# Mutations in a minibinder for a RelE/ParE family toxin

The target was a type II toxin-antitoxin system RelE/ParE family toxin from an unclassified Reichenbachiella.

Target sequence: MALQVNWSPLAQDKRKSILAFWIENNGDHSYSLKFNSLFKEATTQLSKFPYIGRPSDIPGVRIKIVRDYLLFYEDTKFTIEILTIWDSRQDPTNLKIDS

Starting binder sequence: MIEKVKEARKFLKELAEKAEKDPSKENIEKHINALEEIMKKFLSKEDYEKYSKVLKKIRKALKKNPNESHIFLLVMLPVLERKAREEEKEIKKQ

Predicted starting complex, target first:
Amino acid sequence: MALQVNWSPLAQDKRKSILAFWIENNGDHSYSLKFNSLFKEATTQLSKFPYIGRPSDIPGVRIKIVRDYLLFYEDTKFTIEILTIWDSRQDPTNLKIDS
Amino acid sequence: MIEKVKEARKFLKELAEKAEKDPSKENIEKHINALEEIMKKFLSKEDYEKYSKVLKKIRKALKKNPNESHIFLLVMLPVLERKAREEEKEIKKQ
Repeated sequence: MALQVNWSPLAQDKRKSILAFWIENNGDHSYSLKFNSLFKEATTQLSKFPYIGRPSDIPGVRIKIVRDYLLFYEDTKFTIEILTIWDSRQDPTNLKIDS
Repeated sequence: MIEKVKEARKFLKELAEKAEKDPSKENIEKHINALEEIMKKFLSKEDYEKYSKVLKKIRKALKKNPNESHIFLLVMLPVLERKAREEEKEIKKQ
């Protein structure tokens, strides 16, 4: 009973920016392809197990950690909505995930 | 009423793009104010009260933790766009 995964426009833009950053920073596609696969693996896991992410302060919104990125998502009756992606290194003390 | 919901969807998408590109404290506050105004126009009273509590937390955090306020703003925008999209679908079914 896997839920359908939908990416918000914001989340799609963030994913593209992250992938573009790794291409530009590394000069090849190796890390970009790796992170694309990791995001796919994470969202596939959420589609099967929607409650494995940590709760956030926003009602119904959970967080799935993917390396140094936080996937903010919401589960509905039929879907997993990927809301945005955040680079945890920008503000680790304010969005502490292990607390 | 469907036109109000369609306008809210468009506004929320545009606001999300602006908010992502402009993370300054001053602009975060402007975006929060804009979000609160559009929430008044399309949310039920119950939903408005629920999400207004989150906006209060975001405003309190803005002085000390503007990055925290920014990320929560960016998360709320697609949540509210989805609610508007679902409302539009419900109206069309009637």

All structures and binding changes described here were computed from predicted interfaces, and none was measured.

## 1. I71F and L74K

With I71F and L74K introduced, the predicted affinity of the binder for the target fell. Binder I71 had rested against target F72 and W86, while binder L74 grazed target L10. The variant could not be placed reliably, so its contacts were unknown. A bulkier ring or a charge beside these nonpolar residues could each have been responsible.

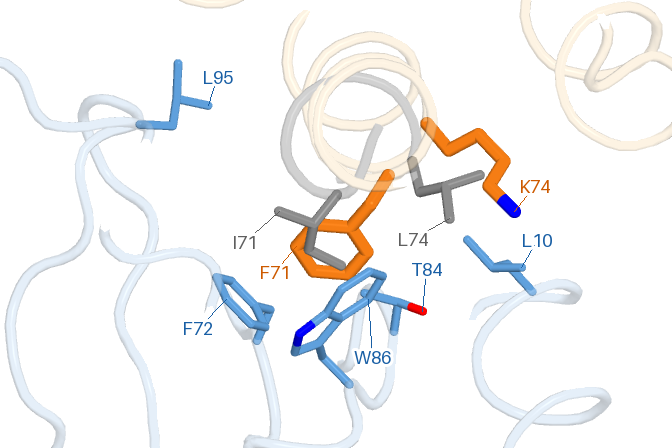
I71F and L74K near target L10, F72 and W86, with old side chains gray, new ones orange and target residues blue. Throughout, dashed lines are the polar contacts of just the one model drawn; the text follows the consensus of the predictions, so the two can differ.

## 2. E68L and P78H

Against the working design, still the starting sequence, the predicted outcome for E68L with P78H was a wash. Leucine removed the binder's negative charge near target D57 but only brushed target D91, K96 and I97. Histidine kept the proline's contact with target L10 and lost that with L83. Reduced repulsion may have offset poorer packing, and neither mutation was kept.

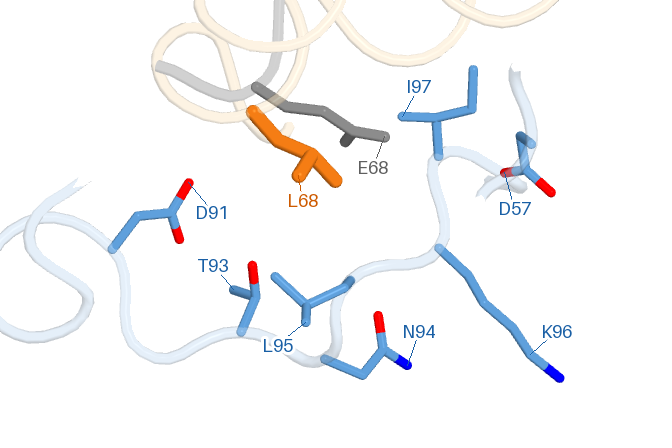
E68L among target D57, D91, K96 and I97.

## 3. N67R and I71F

In this binder, N67R with I71F reduced predicted binding. Binder N67 had lain against target D91, but no dependable pose emerged to show whether arginine could pair with that acid. The recurrence of I71F in a loss suggested that phenylalanine fitted poorly against target F72 and W86, though it was never tested alone.

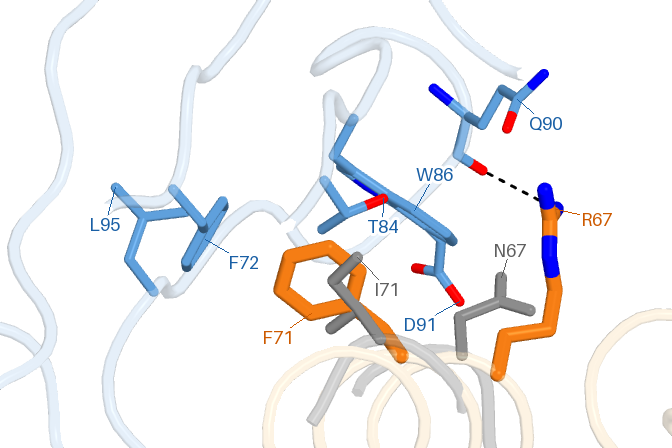
N67R and I71F near target F72, W86 and D91.

## 4. E20T, N67A and P78L

The sequence containing E20T, N67A and P78L was predicted to bind the target far more tightly. On helix 1, threonine gave up a salt bridge to target K14 but also removed a negative charge near target D13. On helix 4, binder A67 settled against target W86, and binder L78 packed on target L83. Binder Y51 also gained contact with target P59.

Leucine suits a nonpolar strand residue and, unlike proline, can donate a helical backbone hydrogen bond. Both properties may have helped, but the credit could not be divided. All three mutations entered the working design.

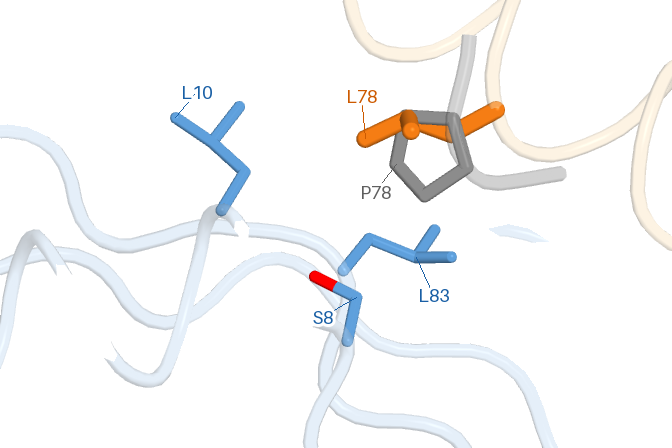
P78L beside target L10 and L83.

## 5. V79A and R82E

With V79A and R82E introduced, predicted affinity fell steeply. Binder R82 had formed a salt bridge with target E74 and lain against target E81, so glutamate put a like charge next to these acids. Alanine retained little of the valine's packing on target E74, and the binder shifted. Repulsion was the likeliest cause, perhaps compounded by the smaller side chain.

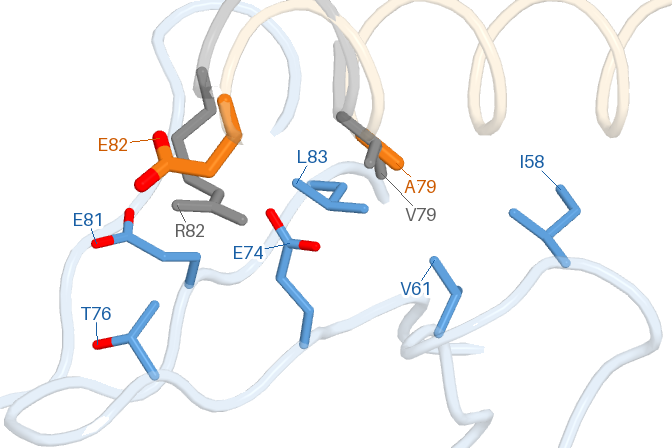
V79A and R82E near target V61, E74 and E81.

## 6. F72E and V75T

Relative to the working design, the computed outcome for F72E with V75T was a large loss. Binder F72 had nestled among target I58, F72, L95 and I97. Glutamate abandoned that packing and sat near the like charge of target D57. Binder T75 still met target I58 and V61 but lost target F72, and the pose moved. Both mutations brought polarity to a hydrophobic patch, where shedding water was probably costly.

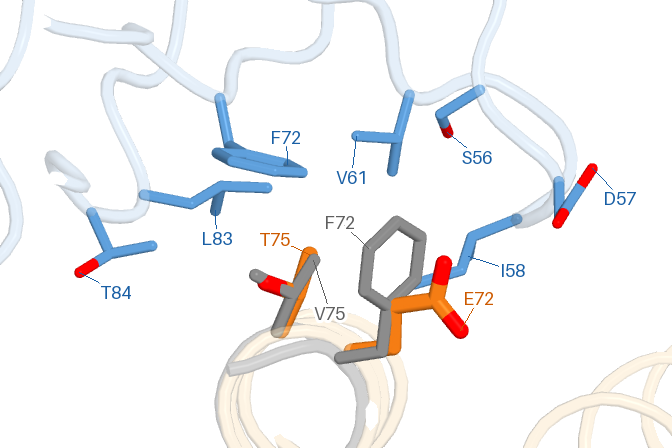
F72E and V75T near target D57, I58, V61 and F72.

## 7. T20V, V54Y and K57Y

Together, T20V, V54Y and K57Y sharply reduced predicted binding. Binder T20 had only skimmed target L10, while V54 and K57 on the binder's helix 3 had touched target I58 and I97, respectively. The tyrosines may have crowded that helix against the target, but the modelled pose was too uncertain to tell.

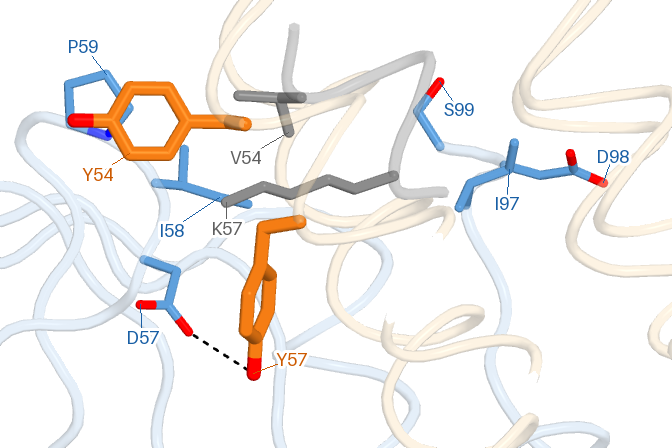
V54Y and K57Y near target D57, I58 and I97.

## 8. V54L, L74E and V75T

The sequence containing V54L, L74E and V75T was expected to bind much more loosely. The original residues had all faced nonpolar target groups: I58 at binder position 54, L10 at 74, and I58, V61 and F72 at 75. An added charge and hydroxyl plausibly suited that surface poorly, although no trustworthy pose was available to support this.

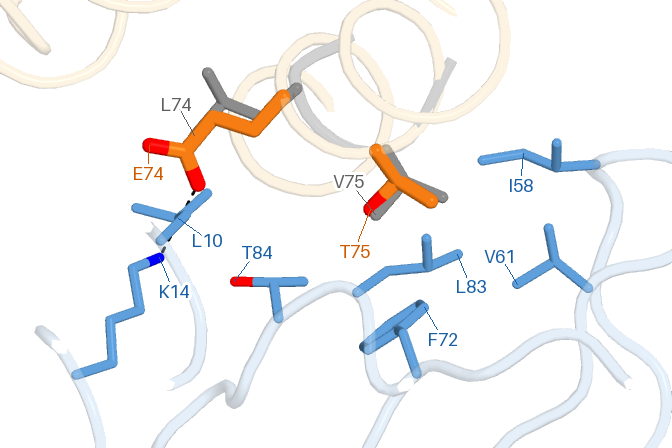
L74E and V75T near target L10, I58, V61 and F72.

## 9. H70Y and M76L

With H70Y and M76L introduced, predicted affinity rose. Binder H70 had made no stable contact, whereas tyrosine lay against target P92 and T93, a sensible pairing because aromatic faces stack well on proline. Binder L76 turned the methionine's glancing touch on target I58 into proper packing.

The binder shifted, bringing its P23 onto target P92, its I28 onto target T93 and its K57 onto target D57, while its A67 left target W86. The gain probably reflected this wider footprint, and both mutations were carried forward.

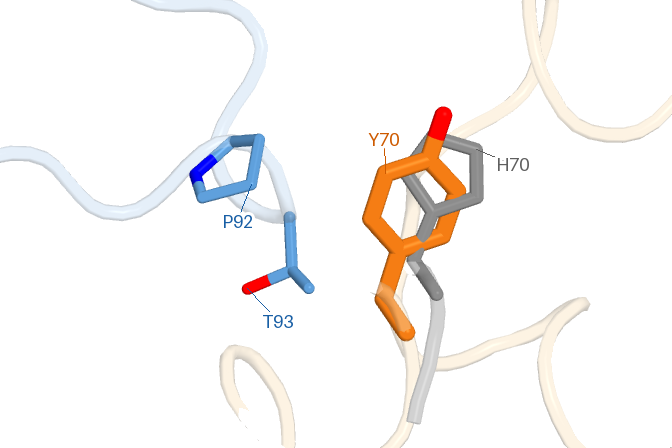
H70Y beside target P92 and T93.

## 10. A67L and R82V

Compared with the updated working design, A67L with R82V gave a large predicted loss. Binder L67 reached target W86 as well as D91, but binder V82 could not maintain the salt bridge to target E74. In the altered pose, binder P23, I28 and Y51 lost their contacts, and although binder R85 paired with target E81, binder E86 also approached that acid. The lost arginine, the extra bulk at 67, or both may have unseated the binder.

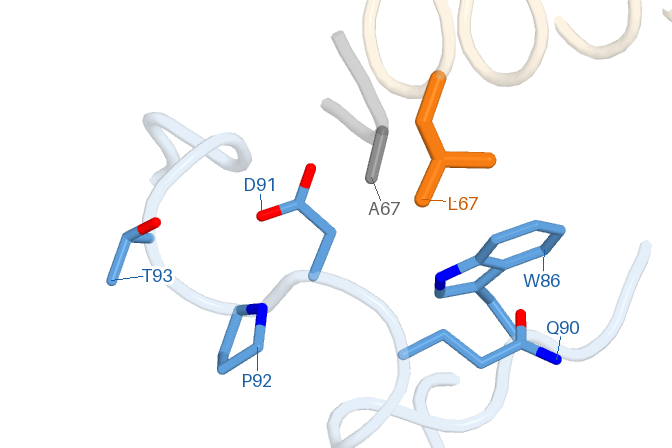
A67L near target W86, D91 and P92.

## 11. K57F and Y70L

In this binder, K57F with Y70L weakened predicted binding. Binder F57 still touched target D57 but lacked the charge for the lysine's salt bridge. Binder L70 made no lasting contact where tyrosine had covered target P92 and T93. The pose changed, and binder P23 and I28 left that loop too. Hydrophobicity alone apparently could not replace a matched charge and a broad ring.

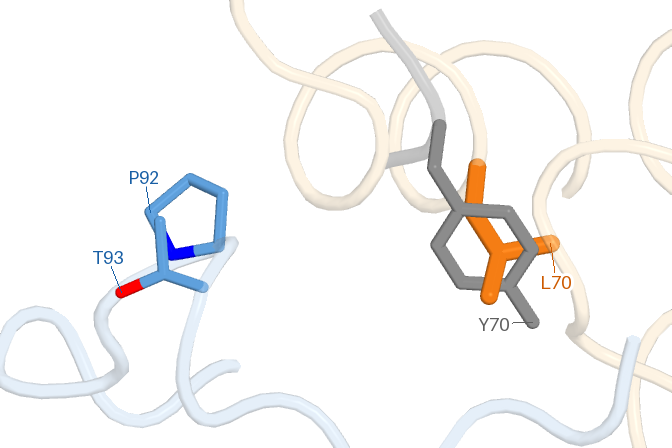
Y70L near target P92 and T93.

## 12. P23K, Y70H and V75T

The sequence containing P23K, Y70H and V75T bound far more loosely in the prediction. Binder K23 lost the proline's contact with target P92, and binder H70 left target P92 and T93, merely grazing W86. Binder I28 also came off target T93. Binder T75 kept the valine's partners, so release of the loop was the most visible change, though burying a hydroxyl may have added to the cost.

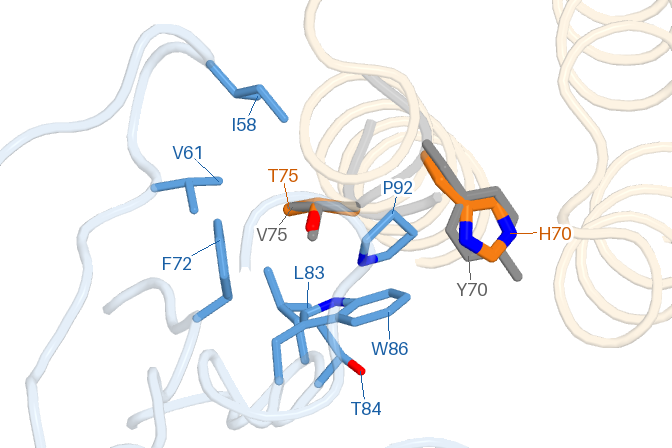
Y70H and V75T near target I58, V61, F72, W86 and P92.

## 13. K50I, I71V and V75T

With K50I, I71V and V75T introduced, computed affinity dropped. Binder I50 scarcely reached target P59, on which the longer lysine had rested. Binder V71 held target F72 and W86 but lost P92. Binder T75 again preserved its contacts. Every variant carrying V75T fared worse, consistent with a preference for a nonpolar side chain, but other mutations always accompanied it.

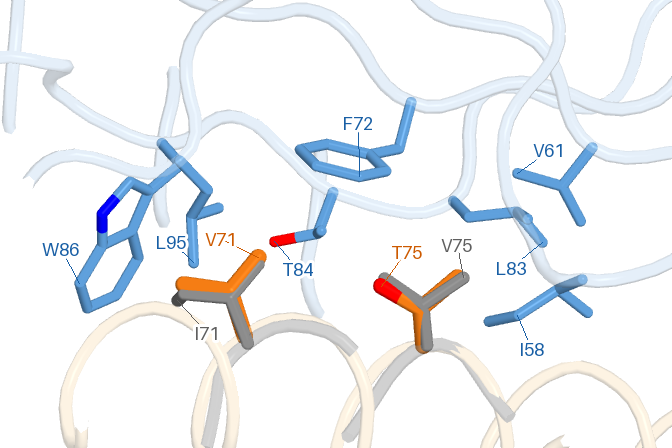
I71V and V75T near target I58, V61, F72 and W86.

## 14. F72T and L74Y

Set against the working design, the modelled outcome for F72T with L74Y was a loss. Binder T72 kept target I58 but no longer reached target F72. Binder Y74 retained target L10 and added W86, while binder I28, Y51 and K57 lost packing elsewhere. The larger ring may have gained local contact at the expense of the overall fit.

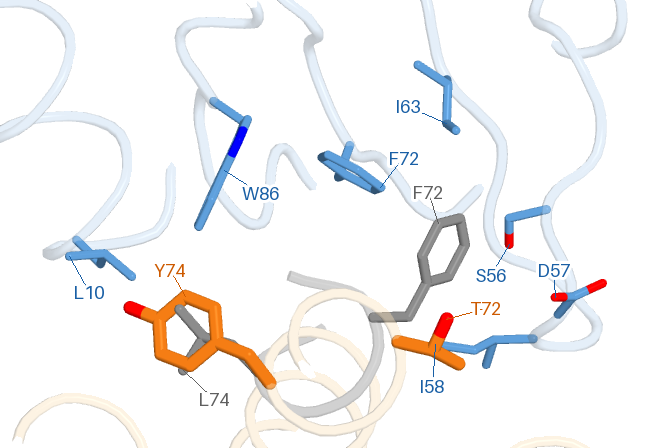
F72T and L74Y near target L10, I58, F72 and W86.

## 15. A16V and K83R

A16V with K83R boosted predicted binding. Binder position 16 made no steady contact as either alanine or valine. Binder K83 had been similarly unengaged, but arginine formed a salt bridge with target E74 and a hydrogen bond to the backbone of target P59. Binder L78 also gained target T84. Arginine's broad guanidinium group can serve several acceptors at once and was the likelier source of the gain, though an indirect effect of valine remained possible. Both mutations joined the working design.

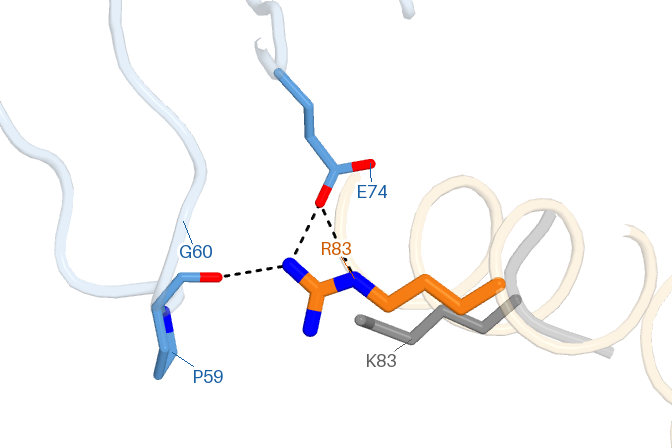
K83R beside target P59, G60 and E74.

## 16. S24I and F72T

The sequence containing S24I and F72T was predicted to bind about as tightly as the working design. Binder I24 made a new contact with target S99, while binder T72 again kept target I58 and lost target F72. Binder I28, P66 and A67 lost their contacts with the target loop around D91 and T93. Either isoleucine compensated or the ring at binder position 72 was dispensable; the contacts did not settle which. Neither mutation was kept.

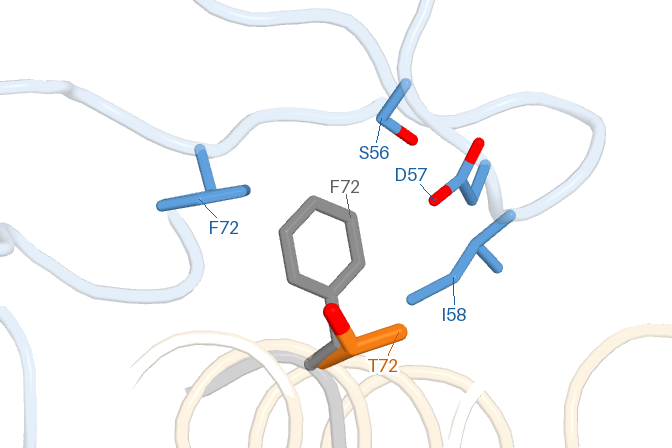
F72T near target D57, I58 and F72.

## 17. P23I, P66Q and I71Y

With P23I, P66Q and I71Y introduced, predicted affinity fell markedly. Binder I23 left target P92 and hardly touched T93, while binder Q66 lost the proline's packing on target T93. Binder Y71 kept target W86 but lost target F72, echoing the poor results with phenylalanine at this position. Replacing the prolines may also have loosened the binder backbone facing the target loop.

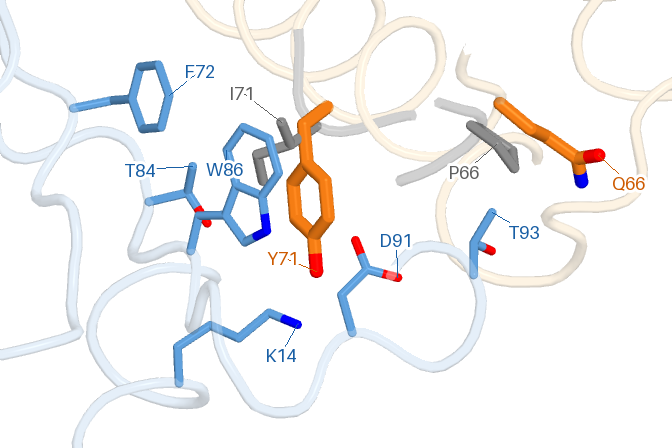
P66Q and I71Y near target F72, W86 and T93.

## What the predictions favor

The best design was variant 15, carrying A16V, E20T, N67A, H70Y, M76L, P78L and K83R. It had a confidently modelled interface and was predicted to bind far more tightly than the starting design.

Final binder sequence: MIEKVKEARKFLKELVEKATKDPSKENIEKHINALEEIMKKFLSKEDYEKYSKVLKKIRKALKKNPAESYIFLLVLLLVLERRAREEEKEIKKQ

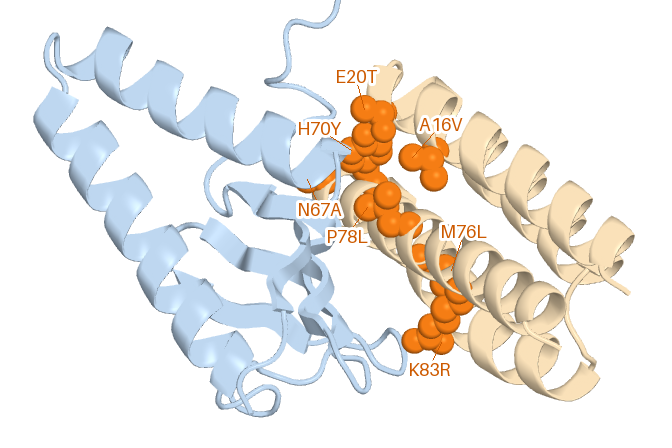
The final complex, with the target pale blue, the binder pale orange and side chains that differ from the start as orange spheres.

The predictions favor a nonpolar face on the binder's helix 4. Its I71, F72, V75 and L76 cover the target patch formed by I58, V61, F72 and W86, while its L74 and L78 meet target L10, with L78 also reaching target L83 and T84. Isoleucine appears well sized at binder position 71, whereas 72 may tolerate a smaller uncharged residue.

Around this core, the predictions favor tyrosine at binder position 70, supported by binder P23, I28, P66 and a small A67, against the target loop from D91 to T93. Binder K50, Y51 and V54 pack on target I58 and P59. Positive side chains suit the acidic edges, with binder K57 at target D57 and binder R82 and R83 at target E74.

The changes to avoid are charges in the hydrophobic core, a hydroxyl at binder position 75, aromatic rings at 71, an acid at 82, and mutations that release target P92 and T93. Because the mutations were always tested in combination, each single-position preference remains an inference.